Target, a DUF177 domain-containing protein: MKLDIARLADGKEVIFRESWDPIDYDLNVPGREHKSSLDVEAIVQRDSGIIKVKVLLRSLLCLTCSRCFKDFEQGLDKVLNFIYSVDLSEKKIELDDDIRGELILDYPQKILCKEDCKGMCPYCGADLNIEKCKCSYSV

Starting antibody Fv, with VH and VL each numbered sequentially: VH: EVQLQQSGAELVKPGASVKLSCKASGYTFTDDNMHWVKQRPGRGLEWIGRIIPKAGNTKYNEKFKSKATLTVDKPSSTAYMQLSSLTSEDSAVYYCARMLYYRHYSLAYWGQGTTLTVSS VL: QAVVTQESALTTSPGETVTLTCRSSTGAVTTRNYANWVQEKPDHLFTGLIGGTSNRVPGVPARFSGSLIGNKAALTITGAQTEDEAIYFCALRHNKLWVFGGGTKLTVL

Backbone model:
């Protein structure tokens, strides 16, 4: 997303909107894939030599549970805030790498389909949320 | 059932413009990207570009950037391609194709094609 | 500009296994090229078979499979049928753009 800031007056808020194809921005990683386009809304305001950008991100994700390994859906609704210092030669700001970086870096270490997911039996693979494991395995 | 119904054959003169349509049904129009492809006999398939219906974002093959303009009308679930400054080289069959967005990333469903003939 | 190359023609028999290949001029084909396979039957009837290298489009027969073999994308038809006689195009994604191969005419005798 390139923001045209050449005509942005001080204190004036301007909104830019795009939809991103996740494969164009390498947004999909194993266990966290976009089921929809990523909606990107940038709310931009100039304050003297500083450009403040608030980015609203919306998508639908397919996630893999870290405990039971089943796929589930979850909405993405994320707010990012960026500050840019611009000089007189700067007429556009490019947000792509900053937005992508924040999406990738904010990847949780554990993804659970529900808070109390009981997971999968490590010996037989039973989904402990819907059945009891009958394994006669000595721990 | 997914269907892409394209507009009928066109016979046009050189220098004119034409607007081809592709009406989608059987799925949520804004969920997937719409691609456009050109086929000429003996020249195989050429990818023209694609549009993301939600916001109208486009990408074009460099060869078609000054030739084709992709748009959508979300209420009617219809994608359009306008071809400008027509020449005999634009005589072809043109297809719309829905790219399944999630996990497949496949040109799964194709329209029946629109034959464009540019003749003086 | 990337050039995508396919066999121009292949012949097989019913029940045989046949593999079509798809090569890129820019280097090895990887999963980042999101290889697509599309079937054209008579009267310009186009059907997507495979996308993202190996993901079968819903409703496509299981005899169609996609893979990477060496530096190429591949479409394998296991147990070819007479109805599989068609032209098969591959498409590869390069620099956010799509490039089609020249197509392979598969004859089933």
């Amino acid at each position: 997303m390139k923001l045209d800031i050449a005509r942005l007056a001080d204190g004036k808020e301007v909104i830019f909107r795009e939809s991103w194809d996740p494969i164009d921005y390498d947004l999909n990683v194993p266990g966290r894939e976009h089921k929809s386009s990523l909606d990107v809304e940038a709310i931009v305001q100039r304050d003297s030599g500083i450009i403040k950008v608030k980015v609203l991100l919306r998508s639908l994700l397919c996630l893999t549970c870290s405990r039971c390994f089943k796929d589930f859906e979850q909405g993405l609704d994320k707010v990012l805030n960026f500050i840019y210092s611009v000089d007189l030669s700067e007429k556009k700001i490019e947000l792509d790498d900053d937005i992508r970086g924040e999406l990738i870096l904010d990847y949780p270490q554990k993804i659970l389909c529900k808070e109390d997911c009981k997971g999968m039996c490590p010996y037989c693979g039973a989904d402990l949320n819907i059945e009891k494991c009958k394994c006669s395995y000595s721990v | 059932e997914v269907q892409l119904q394209q507009s009928g054959a066109e016979l046009v003169k050189p220098g004119a413009s034409v607007k081809l349509s592709c009406k989608a049904s059987g799925y949520t129009f804004t969920d997937d990207n719409m691609h456009w492809v050109k086929q000429r006999p003996g020249r195989g398939l050429e990818w023209i570009g694609r549009i993301i219906p939600k916001a109208g974002n486009t990408k074009y093959n460099e060869k078609f950037k000054s030739k084709a303009t992709l748009t959508v009308d979300k209420p009617s679930s219809t994608a359009y391609m306008q071809l400008s400054s027509l020449t005999s080289e634009d005589s072809a069959v043109y297809y719309c194709a829905r790219m399944l967005y999630y996990r497949h990333y496949s040109l799964a469903y194709w329209g029946q094609g629109t034959t464009l003939t540019v003749s003086s | 500009q990337a050039v995508v190359t396919q066999e121009s023609a292949l012949t097989t028999s019913p029940g045989e296994t046949v593999t079509l290949t798809c090569r890129s001029s820019t280097g090895a084909v990887t999963t980042r090229n999101y290889a697509n396979w599309v079937q054209e039957k008579p009267d310009h009837l186009f059907t997507g078979l495979i996308g993202g290298t190996s993901n079968r489009v819903p409703g496509v027969p299981a005899r169609f499979s996609g893979s990477l073999i060496g530096n190429k994308a591949a479409l394998t038809i296991t147990g070819a049928q007479t109805e599989d006689e068609a032209i098969y195009f591959c498409a590869l994604r390069h620099n956010k753009l799509w490039v089609f191969g020249g197509g392979t005419k598969l004859t089933v005798l």

All structures here are modeled, so every effect on binding is a prediction rather than a measurement.

## Candidate 1

VL Y34K, in CDR-L1, gives weaker predicted binding. The tyrosine rests against target I23, and a charged lysine is probably a poor partner for that hydrophobic side chain. The variant has no reliable pose, and the starting design remains the current lead.

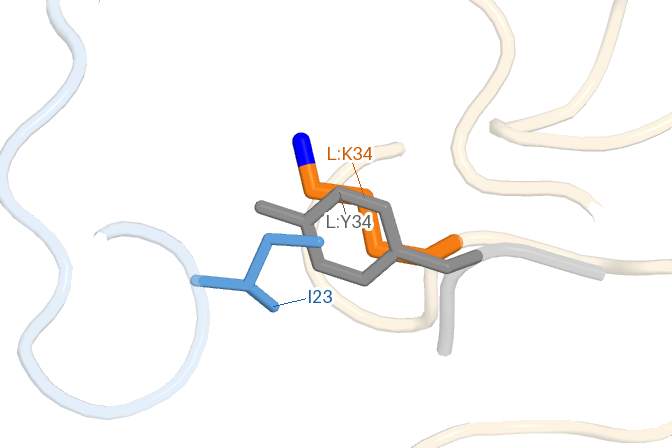
VL Y34K beside target I23, with the old side chain in gray, the new one in orange and target residues in blue. The close-ups each come from a single predicted structure, whose polar contacts are dashed; the text counts only contacts that most of the models share.

## Candidate 2

With VH A55I in CDR-H2, predicted binding is weaker. The small alanine sits against target S19, on a strand. A branched isoleucine may crowd this spot, though the model is too uncertain to show it.

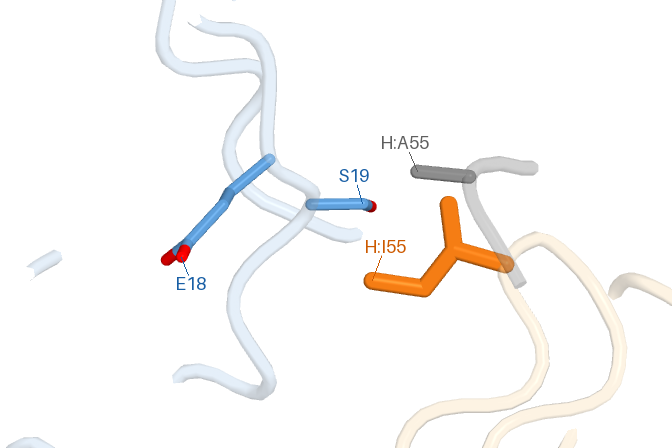
VH A55I with target E18 and S19.

## Candidate 3

Pairing VH Y105F in CDR-H3 with VL Y34N weakens predicted binding. Both tyrosines lean on target I23, and VH Y105 also hydrogen bonds to target N28. One replacement removes a hydroxyl and the other a ring; either could matter, and no dependable pose emerges.

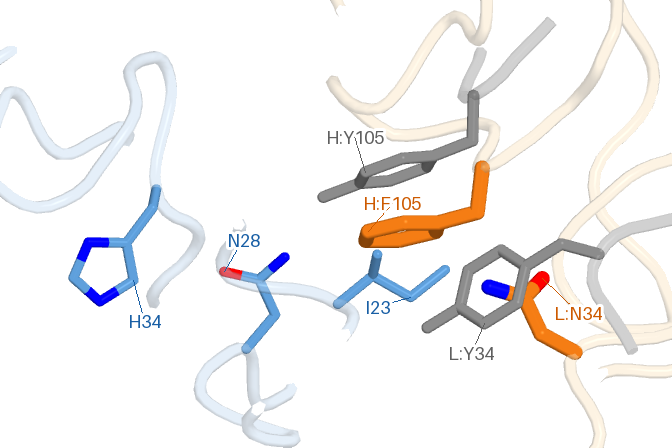
VH Y105F and VL Y34N near target I23, N28 and H34.

## Candidate 4

Predicted binding is weaker for VH N33D, in CDR-H1, together with VH Y105R. The asparagine hydrogen bonds to target D21, which could repel an aspartate, while arginine takes an aromatic ring away from target I23. Both explanations are tentative because the variant's placement is unresolved.

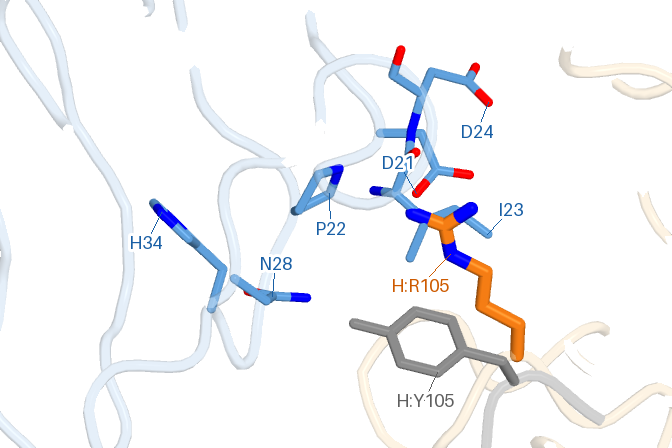
VH Y105R laid onto the earlier design's pose, near target D21 to D24, N28 and H34.

## Candidate 5

VH A55D with VH Y101L, in CDR-H3, leaves predicted binding about the same. The aspartate adds hydrogen bonds to target S19, including its backbone, although VH N57 loses its own bond there. The tyrosine spans target D21, P22, S36 and S37, whereas leucine reaches only S36. Gains and losses may cancel, and neither replacement is kept.

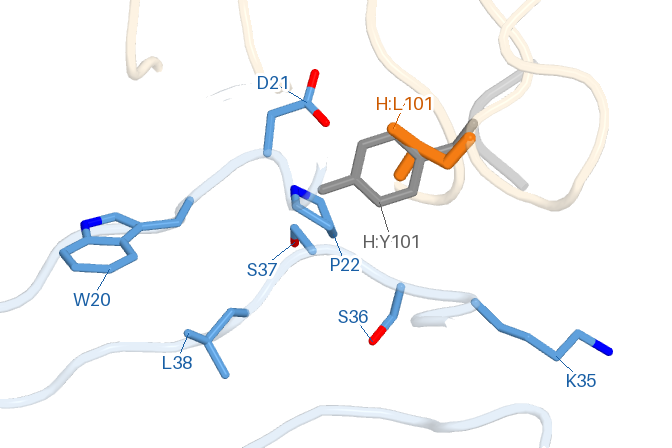
VH Y101L among target W20 to P22 and K35 to L38.

## Candidate 6

VH R50K, in CDR-H2, makes predicted binding stronger. Arginine forms a salt bridge with target D24 alone, while lysine pairs with both D21 and D24. The charge is unchanged, so the gain likely comes from how the compact amino group fits between these carboxylates. This becomes the current lead.

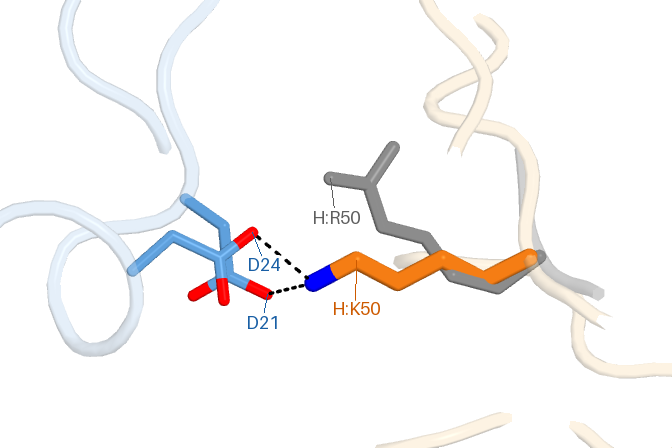
VH R50K with target D21 and D24.

## Candidate 7

Combining VH K54V, N57Y and K59D in CDR-H2 makes predicted binding far weaker. In the current lead, VH K54 forms a salt bridge with target D39, VH N57 bonds to the backbone of target S19, and VH K59 grazes target D24. Trading away positive charge plausibly hurts on this acidic surface, but there is no trustworthy pose and no way to apportion the loss.

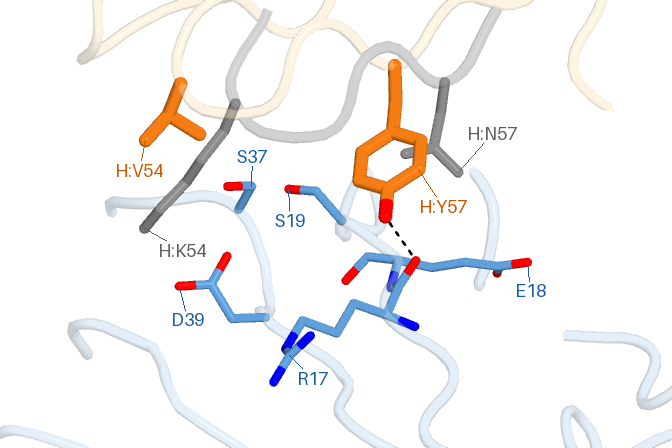
VH N57Y and K54V near target R17 to S19, S37 and D39.

## Candidate 8

Predicted binding grows stronger with VH A55D plus VL R93L, in CDR-L3. Where alanine only touches target E18 and S19, aspartate hydrogen bonds to S19, and VH K59 gains a bond to target Y25. The VL leucine stays against target I23 but gives up arginine's bond to that backbone and its salt bridge with target D24. A short polar group at S19 and a nonpolar one at I23 both make chemical sense, though their contributions cannot be separated. Both join the current lead.

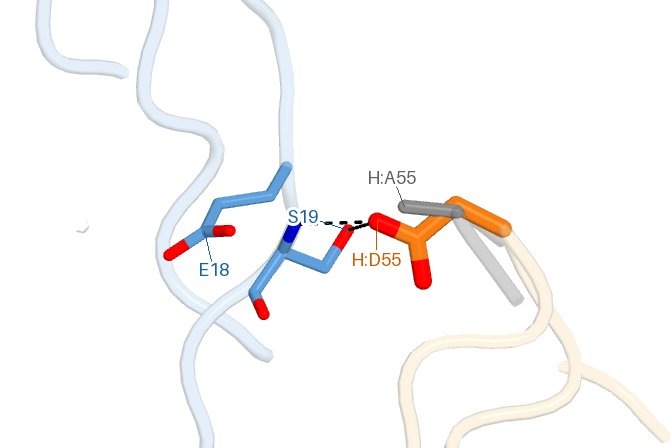
VH A55D with target E18 and S19.

## Candidate 9

VH K50R with VH A108S, in CDR-H3, yields weaker predicted binding. Arginine again reaches target D24 but misses D21, and hydrogen bonds to target Y25 and S36 disappear elsewhere. VH 108 has no lasting target contact in either form. The reversion is the likelier cause, since it mirrors candidate 6.

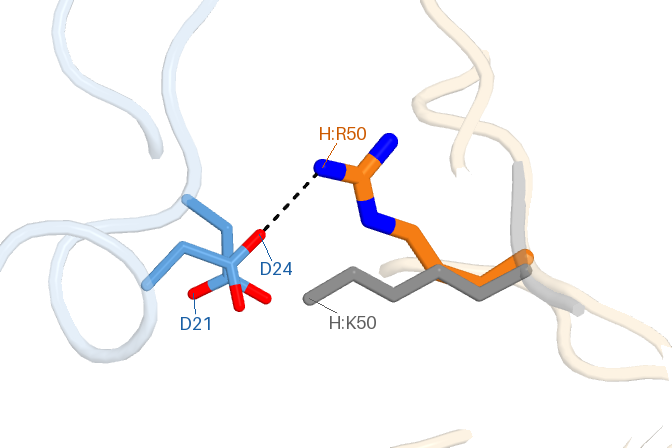
VH K50R with target D21 and D24.

## Candidate 10

For VH Y101L and VH R103H, both in CDR-H3, predicted binding is stronger. Leucine retains only target S36 from the tyrosine's broad footprint, and histidine gives up arginine's salt bridge with target D71. Between them, however, VH Y102 gains a backbone-to-backbone hydrogen bond with target K35 and contact with target L60. The loop may settle differently enough to repay the losses. The pair is carried forward.

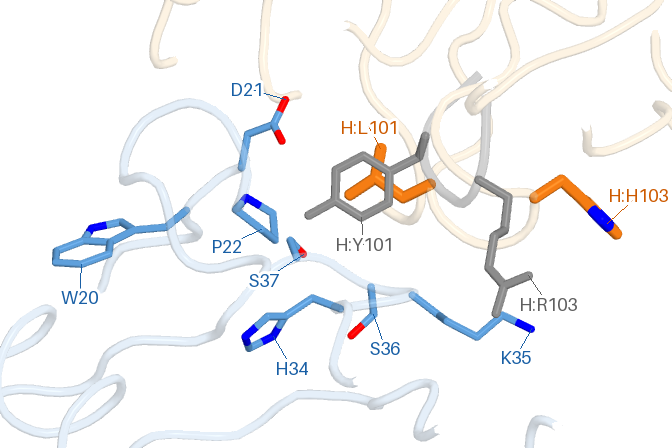
VH Y101L and R103H near target W20 to P22 and H34 to S37.

## Candidate 11

VH D32Y, in CDR-H1, and VH L101Y together weaken predicted binding. Neither residue at VH 32 holds on to the target. The restored tyrosine at VH 101 adds target D21 and P22 to S36, but VH Y102 loses its K35 backbone bond and L60 contact, suggesting that a larger footprint can come at a neighbor's expense.

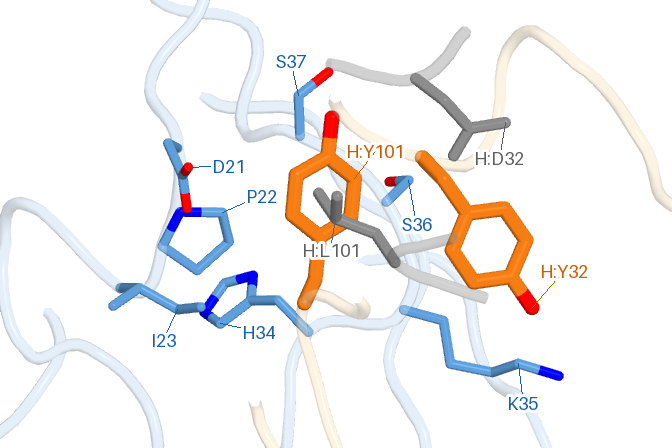
VH L101Y and D32Y near target D21 to I23 and H34 to S37.

## Candidate 12

Predicted binding is weaker with VH L100G and L101Y in CDR-H3. VH 100 makes no steady target contact before or after, and the tyrosine spreads over target D21, P22 and K35 to S37. Meanwhile VH Y102 and Y105 lose their bonds to the target backbone at K35 and I23, respectively, which may outweigh the added packing.

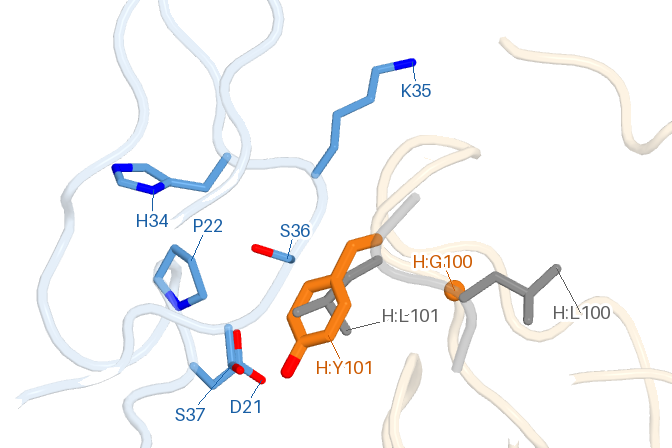
VH L101Y and L100G near target D21, P22 and H34 to S37.

## Candidate 13

VH L101K with VH Y102I leaves predicted binding far weaker. Lysine touches more of the target than leucine, but brings a positive charge near target K35. Isoleucine keeps only the packing against K35, losing tyrosine's backbone bond there, its contact with target L60 and its hydrogen bond to target E73. The missing ring and hydroxyl are plausible causes, though they are not tested alone.

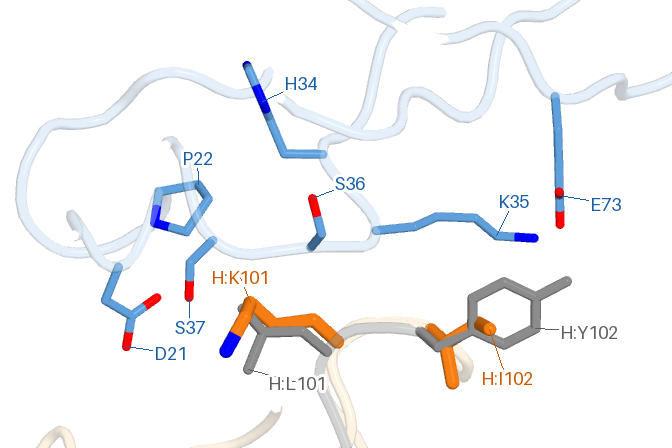
VH L101K and Y102I near target D21, P22, H34 to S37 and E73.

## Candidate 14

The combination of VH L101Y, H103K and A108S gives weaker predicted binding. Tyrosine regains target D21, P22 and S37, while VH Y102 again loses its K35 backbone bond and L60 contact. Lysine only brushes target E33, apparently too little to compensate, and the serine has no sustained target contact.

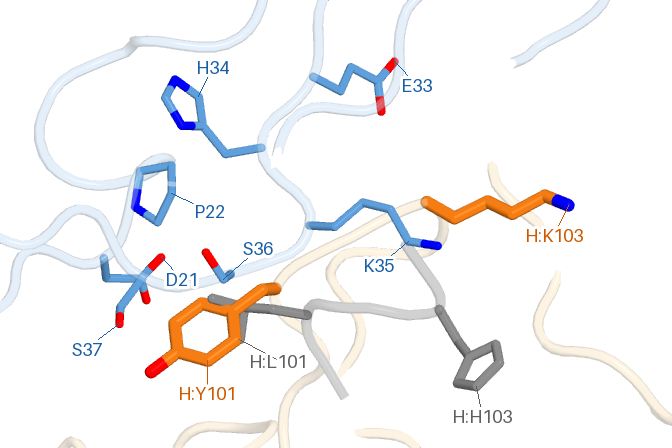
VH L101Y and H103K near target D21, P22 and E33 to S37.

## Candidate 15

With VH I52R in CDR-H2 and VL Y34F, predicted binding is far weaker. The isoleucine lies against target S19, where a long arginine may not fit. In the current lead, VL Y34 both packs against target I23 and hydrogen bonds to target N28, a bond phenylalanine cannot make. The model finds no convincing pose, leaving either explanation open.

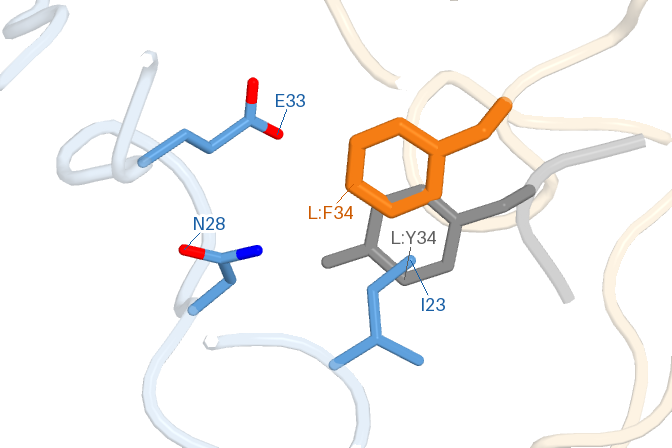
VL Y34F near target I23, N28 and E33.

## Candidate 16

VH D32Y plus VH K50R results in far weaker predicted binding. Arginine once more loses the salt bridge to target D21. The pose also shifts, parting VH L101 from target S36 and VH Y102 from target L60. VH Y32 makes no steady target contact, so any part it plays is probably indirect.

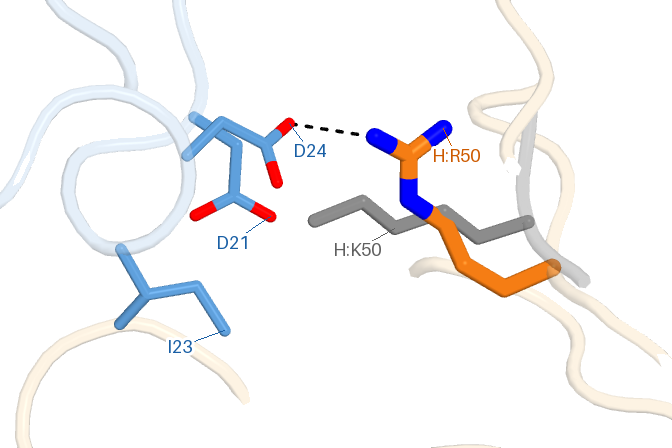
VH K50R near target D21, I23 and D24.

## Candidate 17

Together, VH L100G, L101Y and H103K make predicted binding stronger, and all are kept. Tyrosine covers target D21, P22 and K35 to S37, and lysine forms a salt bridge with target E33 that histidine lacks. VH D55 recovers a hydrogen bond to target S19, although VH Y102 loses its K35 backbone bond and L60 contact.

This differs from candidate 12 only by H103K, so the lysine makes the difference in this setting. Yet it does not suffice in candidate 14, which has VH L100 and S108. Glycine, itself without steady target contact, may give the loop the freedom to bring lysine to E33.

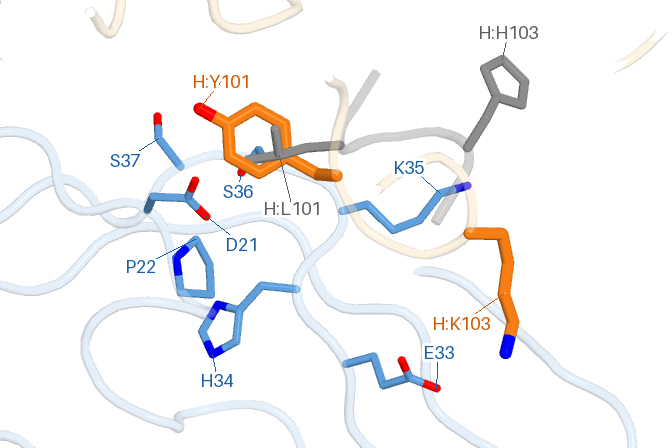
VH L101Y and H103K near target D21, P22 and E33 to S37.

## The resulting design

Candidate 17 is the best overall, with a confidently modeled interface and far stronger predicted binding than the starting design. It carries VH R50K, A55D, L100G and R103K, plus VL R93L.

Its sequence: VH: EVQLQQSGAELVKPGASVKLSCKASGYTFTDDNMHWVKQRPGRGLEWIGKIIPKDGNTKYNEKFKSKATLTVDKPSSTAYMQLSSLTSEDSAVYYCARMGYYKHYSLAYWGQGTTLTVSS VL: QAVVTQESALTTSPGETVTLTCRSSTGAVTTRNYANWVQEKPDHLFTGLIGGTSNRVPGVPARFSGSLIGNKAALTITGAQTEDEAIYFCALLHNKLWVFGGGTKLTVL

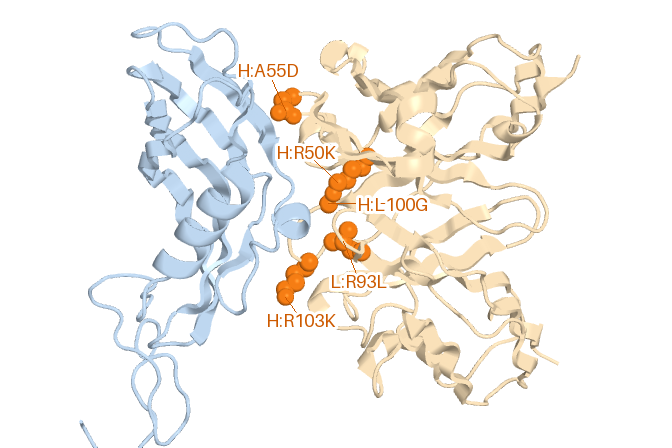
The whole final complex, with the target in pale blue, the binder in pale orange and side chains that differ from the start as orange spheres.

## What this target wants

The predictions favor positive charges placed precisely against the target's acidic residues. The clearest case is lysine at VH 50, which reaches both target D21 and D24. VH K103 meets target E33, VH K54 meets target D39, and VL R32 and K96 meet target D26 and D96, respectively.

Around target I23, the favored surface is aromatic or nonpolar: VH Y105, VL Y34 and VL L93. Along the strand at target S19, it is VH I52 with the short hydrogen-bonding side chains of VH D55 and N57, while VH N33 bonds to target D21. Near target K35, the predictions favor tyrosine at VH 102. VH 101 can be leucine or tyrosine depending on its neighbors, with tyrosine doing best alongside VH G100 and K103.

The replacements to avoid on single-change evidence are arginine at VH 50, isoleucine at VH 55 and lysine at VL 34. Judging from combined changes only, the predictions also discourage removing the CDR-H2 lysines, putting arginine at VH 52 or tyrosine at VH 32, and replacing VH N33, Y102 or Y105.